The surface this binder covers is mostly helical: two stretches of helix and the loop between them, rich in glutamine and glutamate. It belongs to a GIY-YIG nuclease family protein from Cyanophyceae, and the binder is a nanobody of 117 residues. Every structure and every verdict on binding here is computed, and none is measured.

Target sequence: MSSGIFAVATIGNYRLYVGESHQLKPRWTKMMTLLAQGTFPSQKIQQAWEESSKDRRFTFHTAKEISDDAKLFNYRQFLKDTESDRELAP

Starting nanobody: DVQLVESGGGVVQPGGSLRLSCVASGYTSGLSSMGWYRQAPGKEREKVAHIYGNGGTNYADSAKGRFTISRDESKNTVYLQMNSLRPEDTAAYYCRAVDARRDVKYWGQGTLVTVSS

This is the structural model for those sequences.
């Protein structure tokens, strides 16, 4: 069941969509593994991670707040995460 | 406990080429990236090029089109091919490696590159 609350990671000057709040722990664990290996898909995020060890935090947002942030990294995953709500609407 | 040893520095004429090497030893399996920085006298140390675990690369604007970073199959040795060298490329060149899990950065001793006629 969707909570309607979505997590964004701030890494230096970049904001990265992670997932709905219940998805945060499993998705972030996978992302951190990629970051530790130097294999994160976005090179900008990988570089910022390595240079900004103390500028990392999560923020939590409604879908509307996410929809208004065109510069959010991994935005396509957000669109996928909300597609099922649109498909299930009566 | 990663050690980095640079080599390949020297004196070259403008327009010339040099290839720098950096060999990493110790616990290298935890490294997320390796690359090169440089420092000219009286200036701050600046990034030149980095290569990440997936082979992705990043270059400073001053290096694009002239310098190429690469890595051997073992991923323990990183190279910087420097072409079309200019007097402003004169600097000490330092290898850097990053262990992103431990948030640790390792530095080599540096190798001197001098570009002069």
């Amino acid at each position: 069941m969707s909570s309607g609350i979505f997590a964004v990671a701030t890494i230096g000057n970049y904001r990265l969509y992670v997932g709905e709040s219940h998805q945060l722990k499993p998705r972030w664990t996978k992302m951190m593994t990629l970051l530790a290996q130097g294999t994160f898909p976005s090179q900008k995020i990988q570089q910022a991670w390595e240079e900004s060890s103390k500028d990392r935090r999560f923020t939590f947002h409604t879908a509307k707040e996410i929809s208004d942030d065109a510069k959010l990294f991994n935005y396509r995953q957000f669109l996928k995460d909300t597609e099922s709500d649109r498909e299930l609407a009566p | 406990d990663v050690q980095l040893v640079e080599s390949g520095g020297g004196v070259v004429q403008p327009g010339g080429s040099l290839r720098l090497s950096c060999v990493a030893s110790g616990y290298t399996s935890g490294l997320s990236s390796m690359g090169w920085y440089r420092q000219a006298p009286g200036k701050e140390r600046e990034k030149v090029a980095h290569i990440y675990g997936n082979g992705g690369t990043n270059y400073a604007d001053s290096a694009k089109g002239r310098f190429t970073i690469s890595r051997d199959e073992s991923k323990n040795t990183v190279y910087l091919q420097m072409n079309s060298l200019r007097p402003e490329d004169t600097a000490a060149y330092y290898c850097r490696a990053v262990d992103a899990r431990r948030d640790v950065k390792y530095w080599g001793q540096g190798t001197l590159v001098t570009v002069s006629s």

Numbering runs sequentially along each chain, and residues belong to the binder unless marked as the target's. At the start, S32 and S33 in CDR1 both hydrogen-bond to target E50. CDR2 meets the target's loop at G38 and T39 and its helix from Q43 to E50, while CDR3 reaches target A36, E50, E51 and S53. This design is the first lead, and each mutant is built on the current lead and compared with it.

S32→K with Y52→F is predicted to be strongly unfavorable for binding. In the current lead, S32 bonds to target E50 and Y52 lies against target Q43, Q46, Q47 and E50. The mutant removes both hydroxyls and adds a long, charged side chain. It cannot be placed reliably on the target, and either substitution could be responsible.

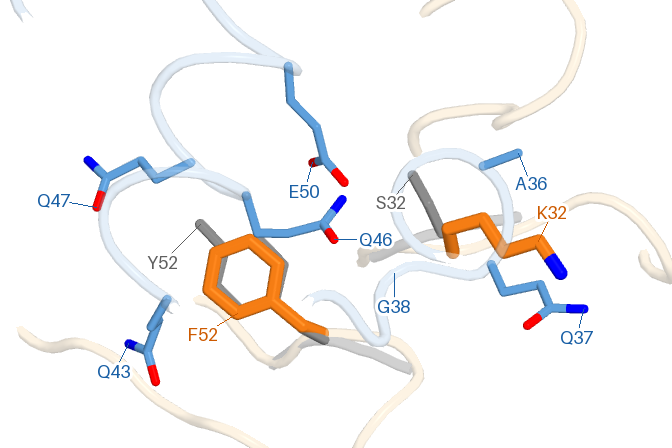
S32→K and Y52→F are overlaid on the lead's pose near target Q43, Q46, Q47 and E50, with old side chains gray, new ones orange and target residues blue. Each close-up shows one of several predicted models, with close polar atoms joined by dashes; the text goes by what most predictions agree on, which may be fewer bonds.

Per the model, combining N58→S, V98→F and R101→E probably impairs recognition severely. N58 hydrogen-bonds to target Q47, V98 rests on target E50, and R101 on target A36. No dependable complex emerges. A phenyl ring might crowd the interface, or a new glutamate might be repelled by the acidic helix, but these effects cannot be separated.

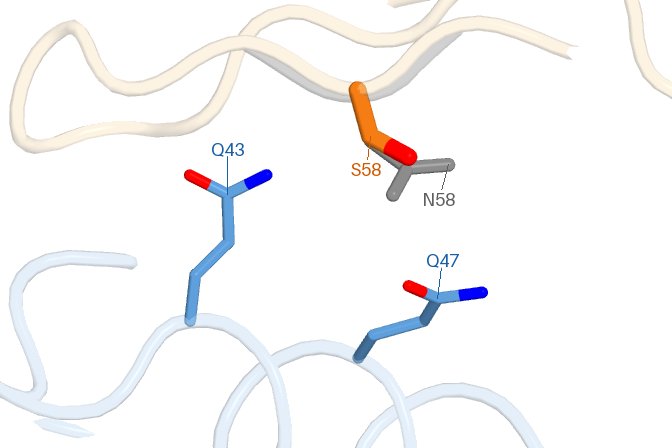
N58→S is overlaid on the lead's pose beside target Q43 and Q47.

The predicted outcome of L31→K with Y52→H is a large loss of binding. L31 only grazes target Q37, whereas Y52 spans much of the helix face. Histidine may fit that face poorly, but the mutant's position is uncertain, and the lysine could also be at fault.

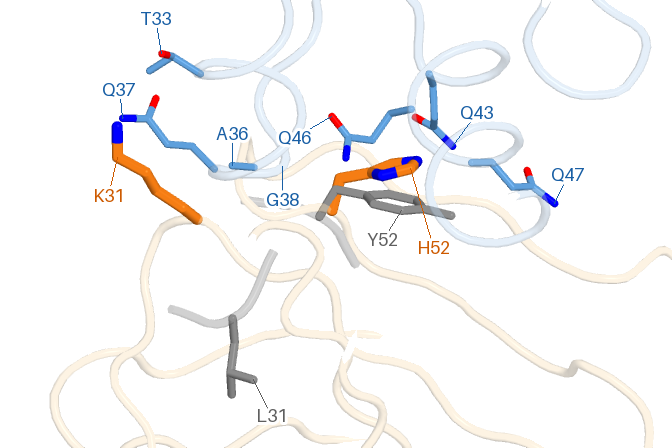
Y52→H and L31→K are superimposed on the lead near target Q37, G38, Q43 and Q46.

With A100→W included, the binder is expected to fall far below the current lead. This CDR3 alanine sits just within reach of target L35, A36, W49 and E50. Such light contact can look like room to fill, yet tryptophan leaves no convincing binding mode, which suggests that the space cannot take an indole ring.

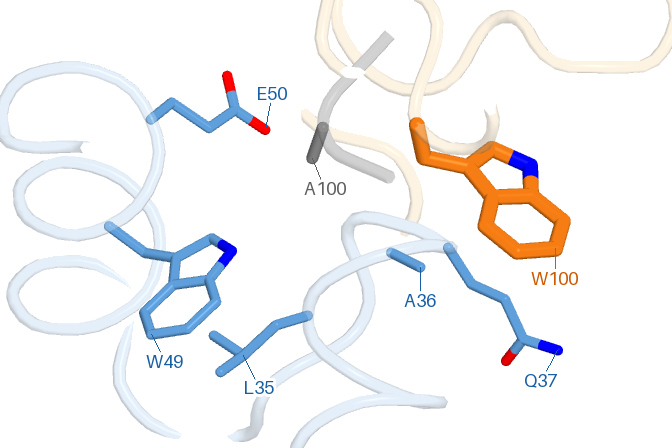
A100→W is laid onto the lead's pose among target L35, A36, W49 and E50.

The next mutant tries G53→L, N54→Y and A100→K, and modelled binding drops sharply. G53 and N54 both make backbone hydrogen bonds with target G38, and N54 also leans on target T39. All three side chains grow, so crowding is plausible, but without a trustworthy structure it cannot be traced to one position.

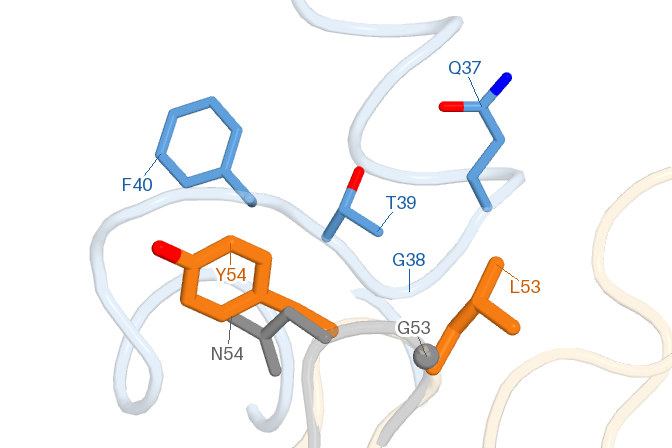
N54→Y and G53→L are overlaid on the lead's pose by target Q37, G38, T39 and F40.

The model's output for S33→T is greatly impaired binding. S33 hydrogen-bonds to target E50, and although threonine keeps a hydroxyl, the mutant no longer docks with any certainty. Since the only addition is a methyl group, the likely lesson is that this site is too snug for a branched side chain.

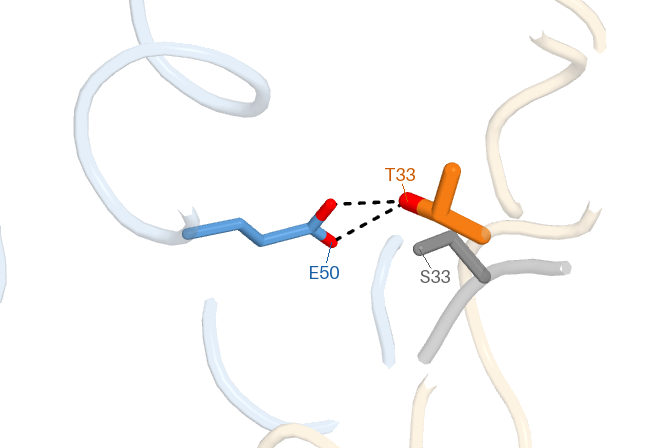
S33→T is shown beside target E50.

Together, S32→A, G56→Y and R96→N are computed to be highly unfavorable. Alanine cannot make the serine's side-chain bond to target E50, and asparagine cannot replace the salt bridge from R96 to target E51. Tyrosine adds bulk where G56 skims target Q43. The new contacts are unresolved, though losing partners for both glutamates is a reasonable explanation.

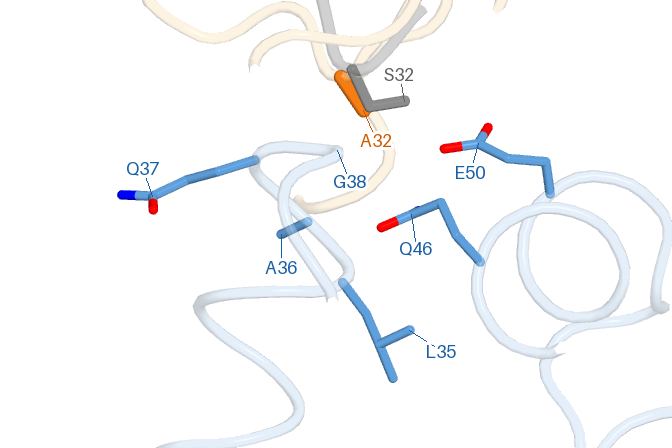
S32→A is shown with target A36, G38, Q46 and E50.

According to the model, D103→W probably does serious harm to recognition. D103 in CDR3 hydrogen-bonds to target S53, while the tryptophan mutant finds no settled position. The cost may come from losing the carboxylate, from accommodating a large ring, or from both.

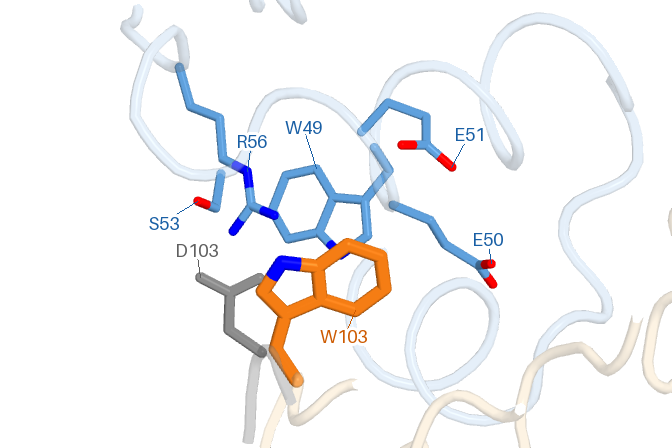
D103→W is superimposed on the lead near target W49, S53 and R56.

The computed outcome of S32→H is a steep loss of binding. The serine's bond to target E50 gives way to an ill-defined complex. This mutant isolates position 32, and because histidine can also donate a hydrogen bond, the result suggests that the size and geometry of the donor matter.

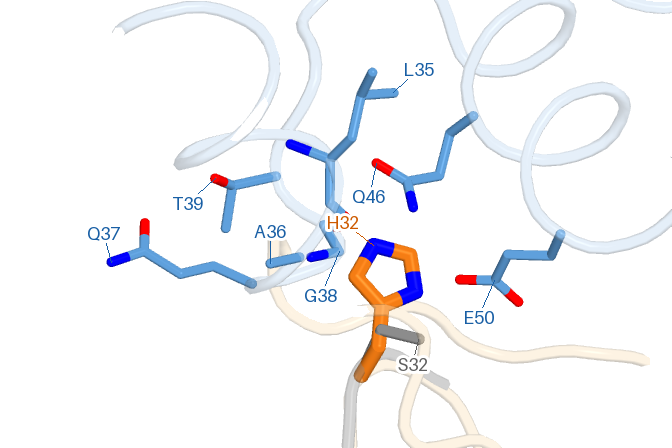
S32→H is laid onto the lead's pose near target G38, Q46 and E50.

With G53→K, N58→S and V98→T in place, the binder is predicted to track the current lead closely. K53 keeps the backbone bond to target G38 and lies against target Q37 and G38. S58 still bonds to target Q47, and T98 still rests on target E50. Elsewhere, N54 gains a bond to the backbone of target F40, and A100 settles against target A36 and E50. Position 53 evidently need not be glycine, but the extra contacts bring no clear benefit, and these substitutions are not kept.

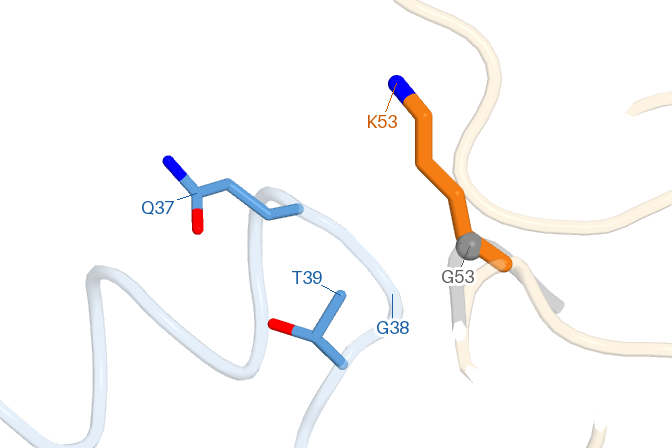
G53→K is shown beside target Q37, G38 and T39.

When S32→T and S33→H are tried, binding falls steeply, per the model. Both serines that bond to target E50 become larger residues, and no credible arrangement replaces the old one. This agrees with the single substitutions at each site, which point to little spare room around that glutamate.

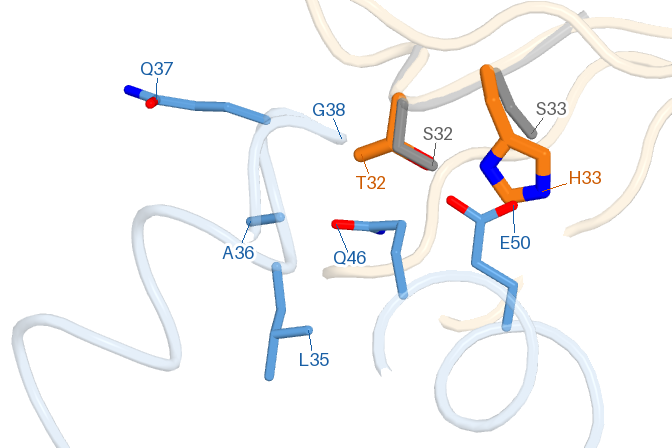
S32→T and S33→H are overlaid on the lead's pose near target Q46 and E50.

For N58→L, the model returns improved binding. Asparagine hydrogen-bonds to target Q47, and leucine packs against the same residue instead. Glutamine has methylene groups beneath its polar tip, and covering them may be worth more than a hydrogen bond that competes with water. This mutant becomes the current lead.

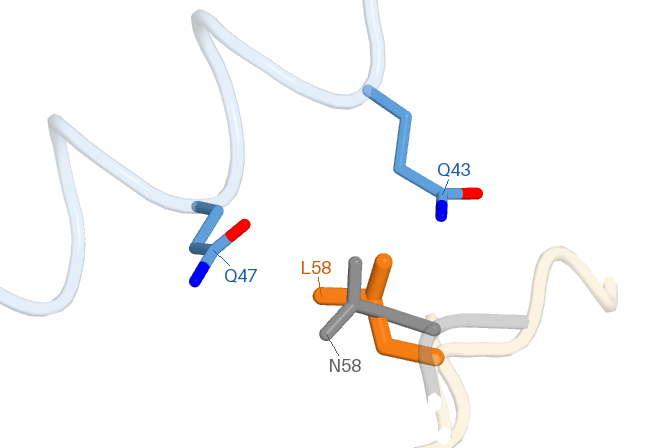
N58→L is shown with target Q43 and Q47.

The combination of T28→I, Y52→Q and G53→R is predicted to be favorable. Q52 gives up the tyrosine's contacts with target Q47 and E50, stays against target Q43 and Q46, and now touches target G38 and hydrogen-bonds to the backbone of target G38 and F40. R53 retains the backbone bond to target G38, lies along target Q37 and bonds to its backbone. I28 has no lasting contact.

Further off, framework Y37 gains a bond to target E51, and K47 and H50 meet target Q47. T57 loses its backbone bond to target Q43, and D103 loses a salt bridge to target R56. Flexible polar side chains plausibly suit the exposed backbone around the target's loop, though no single substitution can take the credit. All three are carried forward.

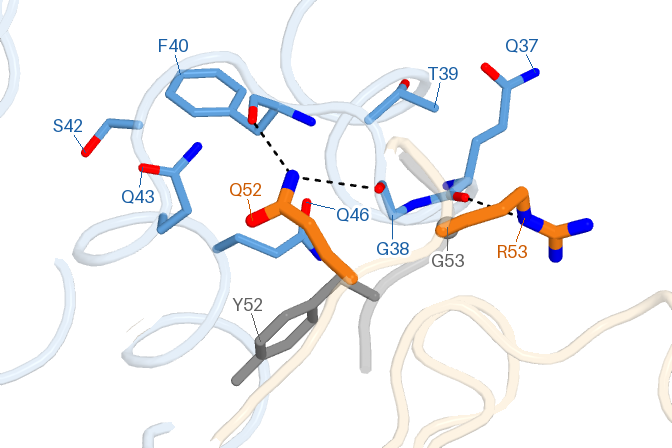
Y52→Q and G53→R are shown with target Q37, G38, F40, Q43 and Q46.

Per the model, L31→M with H50→R and N54→R probably weakens recognition drastically. L31 only brushes target Q37, but H50 contacts target Q47 and bonds to target E50, and N54 bonds to the backbone of target G38 and T39. Arginine might seem a natural partner for an acidic surface, yet it may be too long for either site. The mutant's placement is too uncertain to tell.

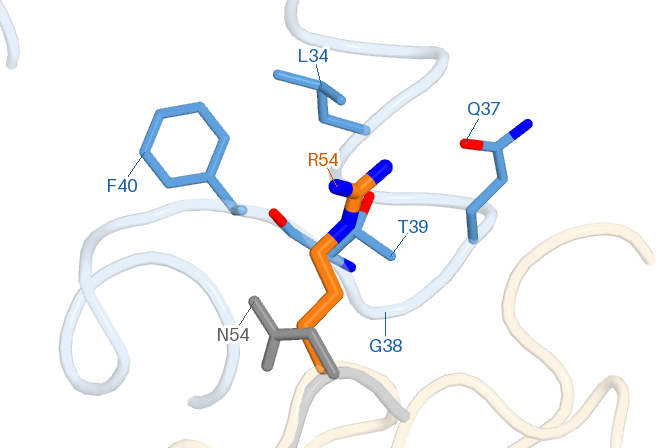
N54→R is superimposed on the lead near target Q37, G38, T39 and F40.

The expected outcome of L31→M with T57→D is a major loss of binding. L31 and T57 make only glancing contact, with target Q37 and Q43 respectively, and the mutant yields no reliable complex. These contacts do not explain so large an effect.

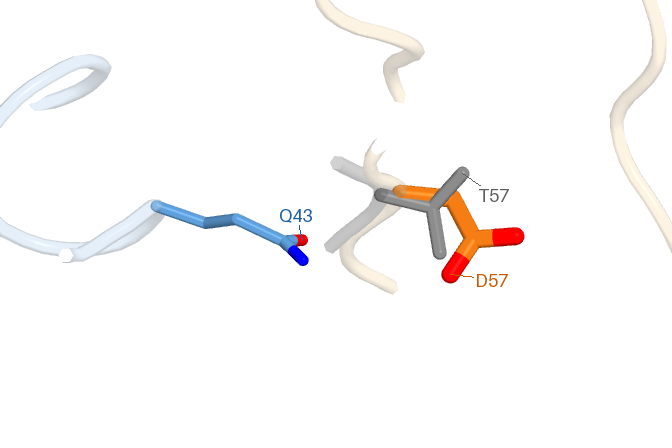
T57→D is shown next to target Q43.

With D99→N and R101→A included, the binder is predicted to outbind the current lead. Position 99 has no steady contact before or after, and position 101 remains at the fringe of target A36. K105 shifts its hydrogen bond from the backbone of target E50 to that of target E51 and also packs there, while R53 stops packing against target Q37. The benefit may be indirect, perhaps through the shape of CDR3. Both substitutions are kept.

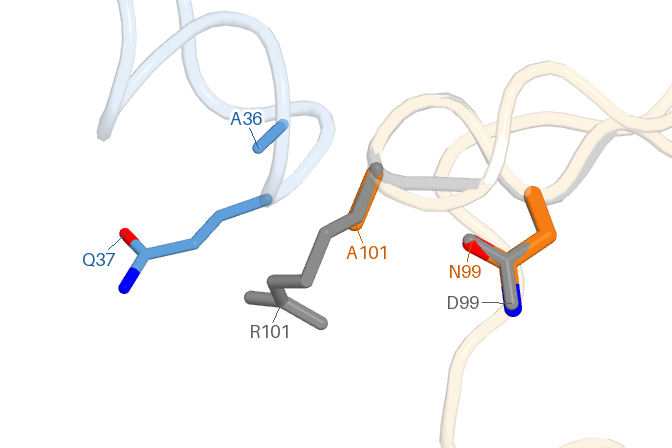
R101→A and D99→N are shown near target A36 and Q37.

The best design therefore carries T28→I, Y52→Q, G53→R, N58→L, D99→N and R101→A. It is predicted to bind far better than the start, with moderate confidence in the modelled interface.

Final nanobody: DVQLVESGGGVVQPGGSLRLSCVASGYISGLSSMGWYRQAPGKEREKVAHIQRNGGTLYADSAKGRFTISRDESKNTVYLQMNSLRPEDTAAYYCRAVNAARDVKYWGQGTLVTVSS

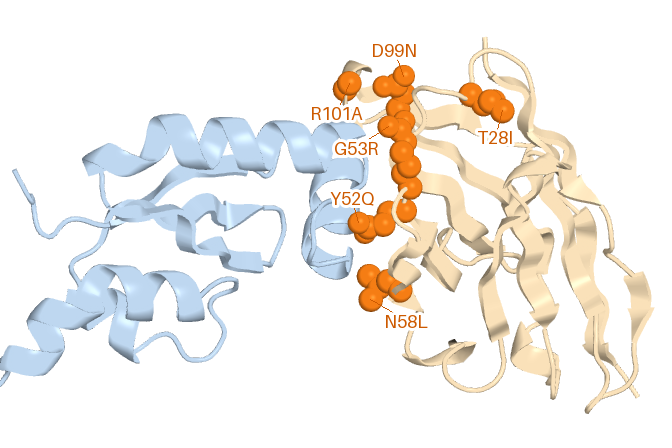
The whole final complex shows the target in pale blue and the binder in pale orange, with side chains that differ from the start as orange spheres.

The predictions favor a binder that supplies well-fitted partners for the target's two glutamates. Target E50 takes hydrogen bonds from the small serines at 32 and 33 and from H50, with V98 packed alongside. Target E51 takes salt bridges from K47 and R96 and hydrogen bonds from Y37 and, at its backbone, K105. Along target Q37 to F40, the favored residues are polar ones that can bond to backbone, as Q52, R53 and N54 do. At 58, leucine against target Q43, K44 and Q47 is the one gain traceable to a single substitution.

The predictions argue against enlarging either serine, even by a methyl group at 33, and against tryptophan in place of the small A100 or the polar D103. Larger residues at 50 and 54, removal of R96, and substitutions at 31 or 57 also merit caution, though they fare badly only in combinations where the blame cannot be assigned.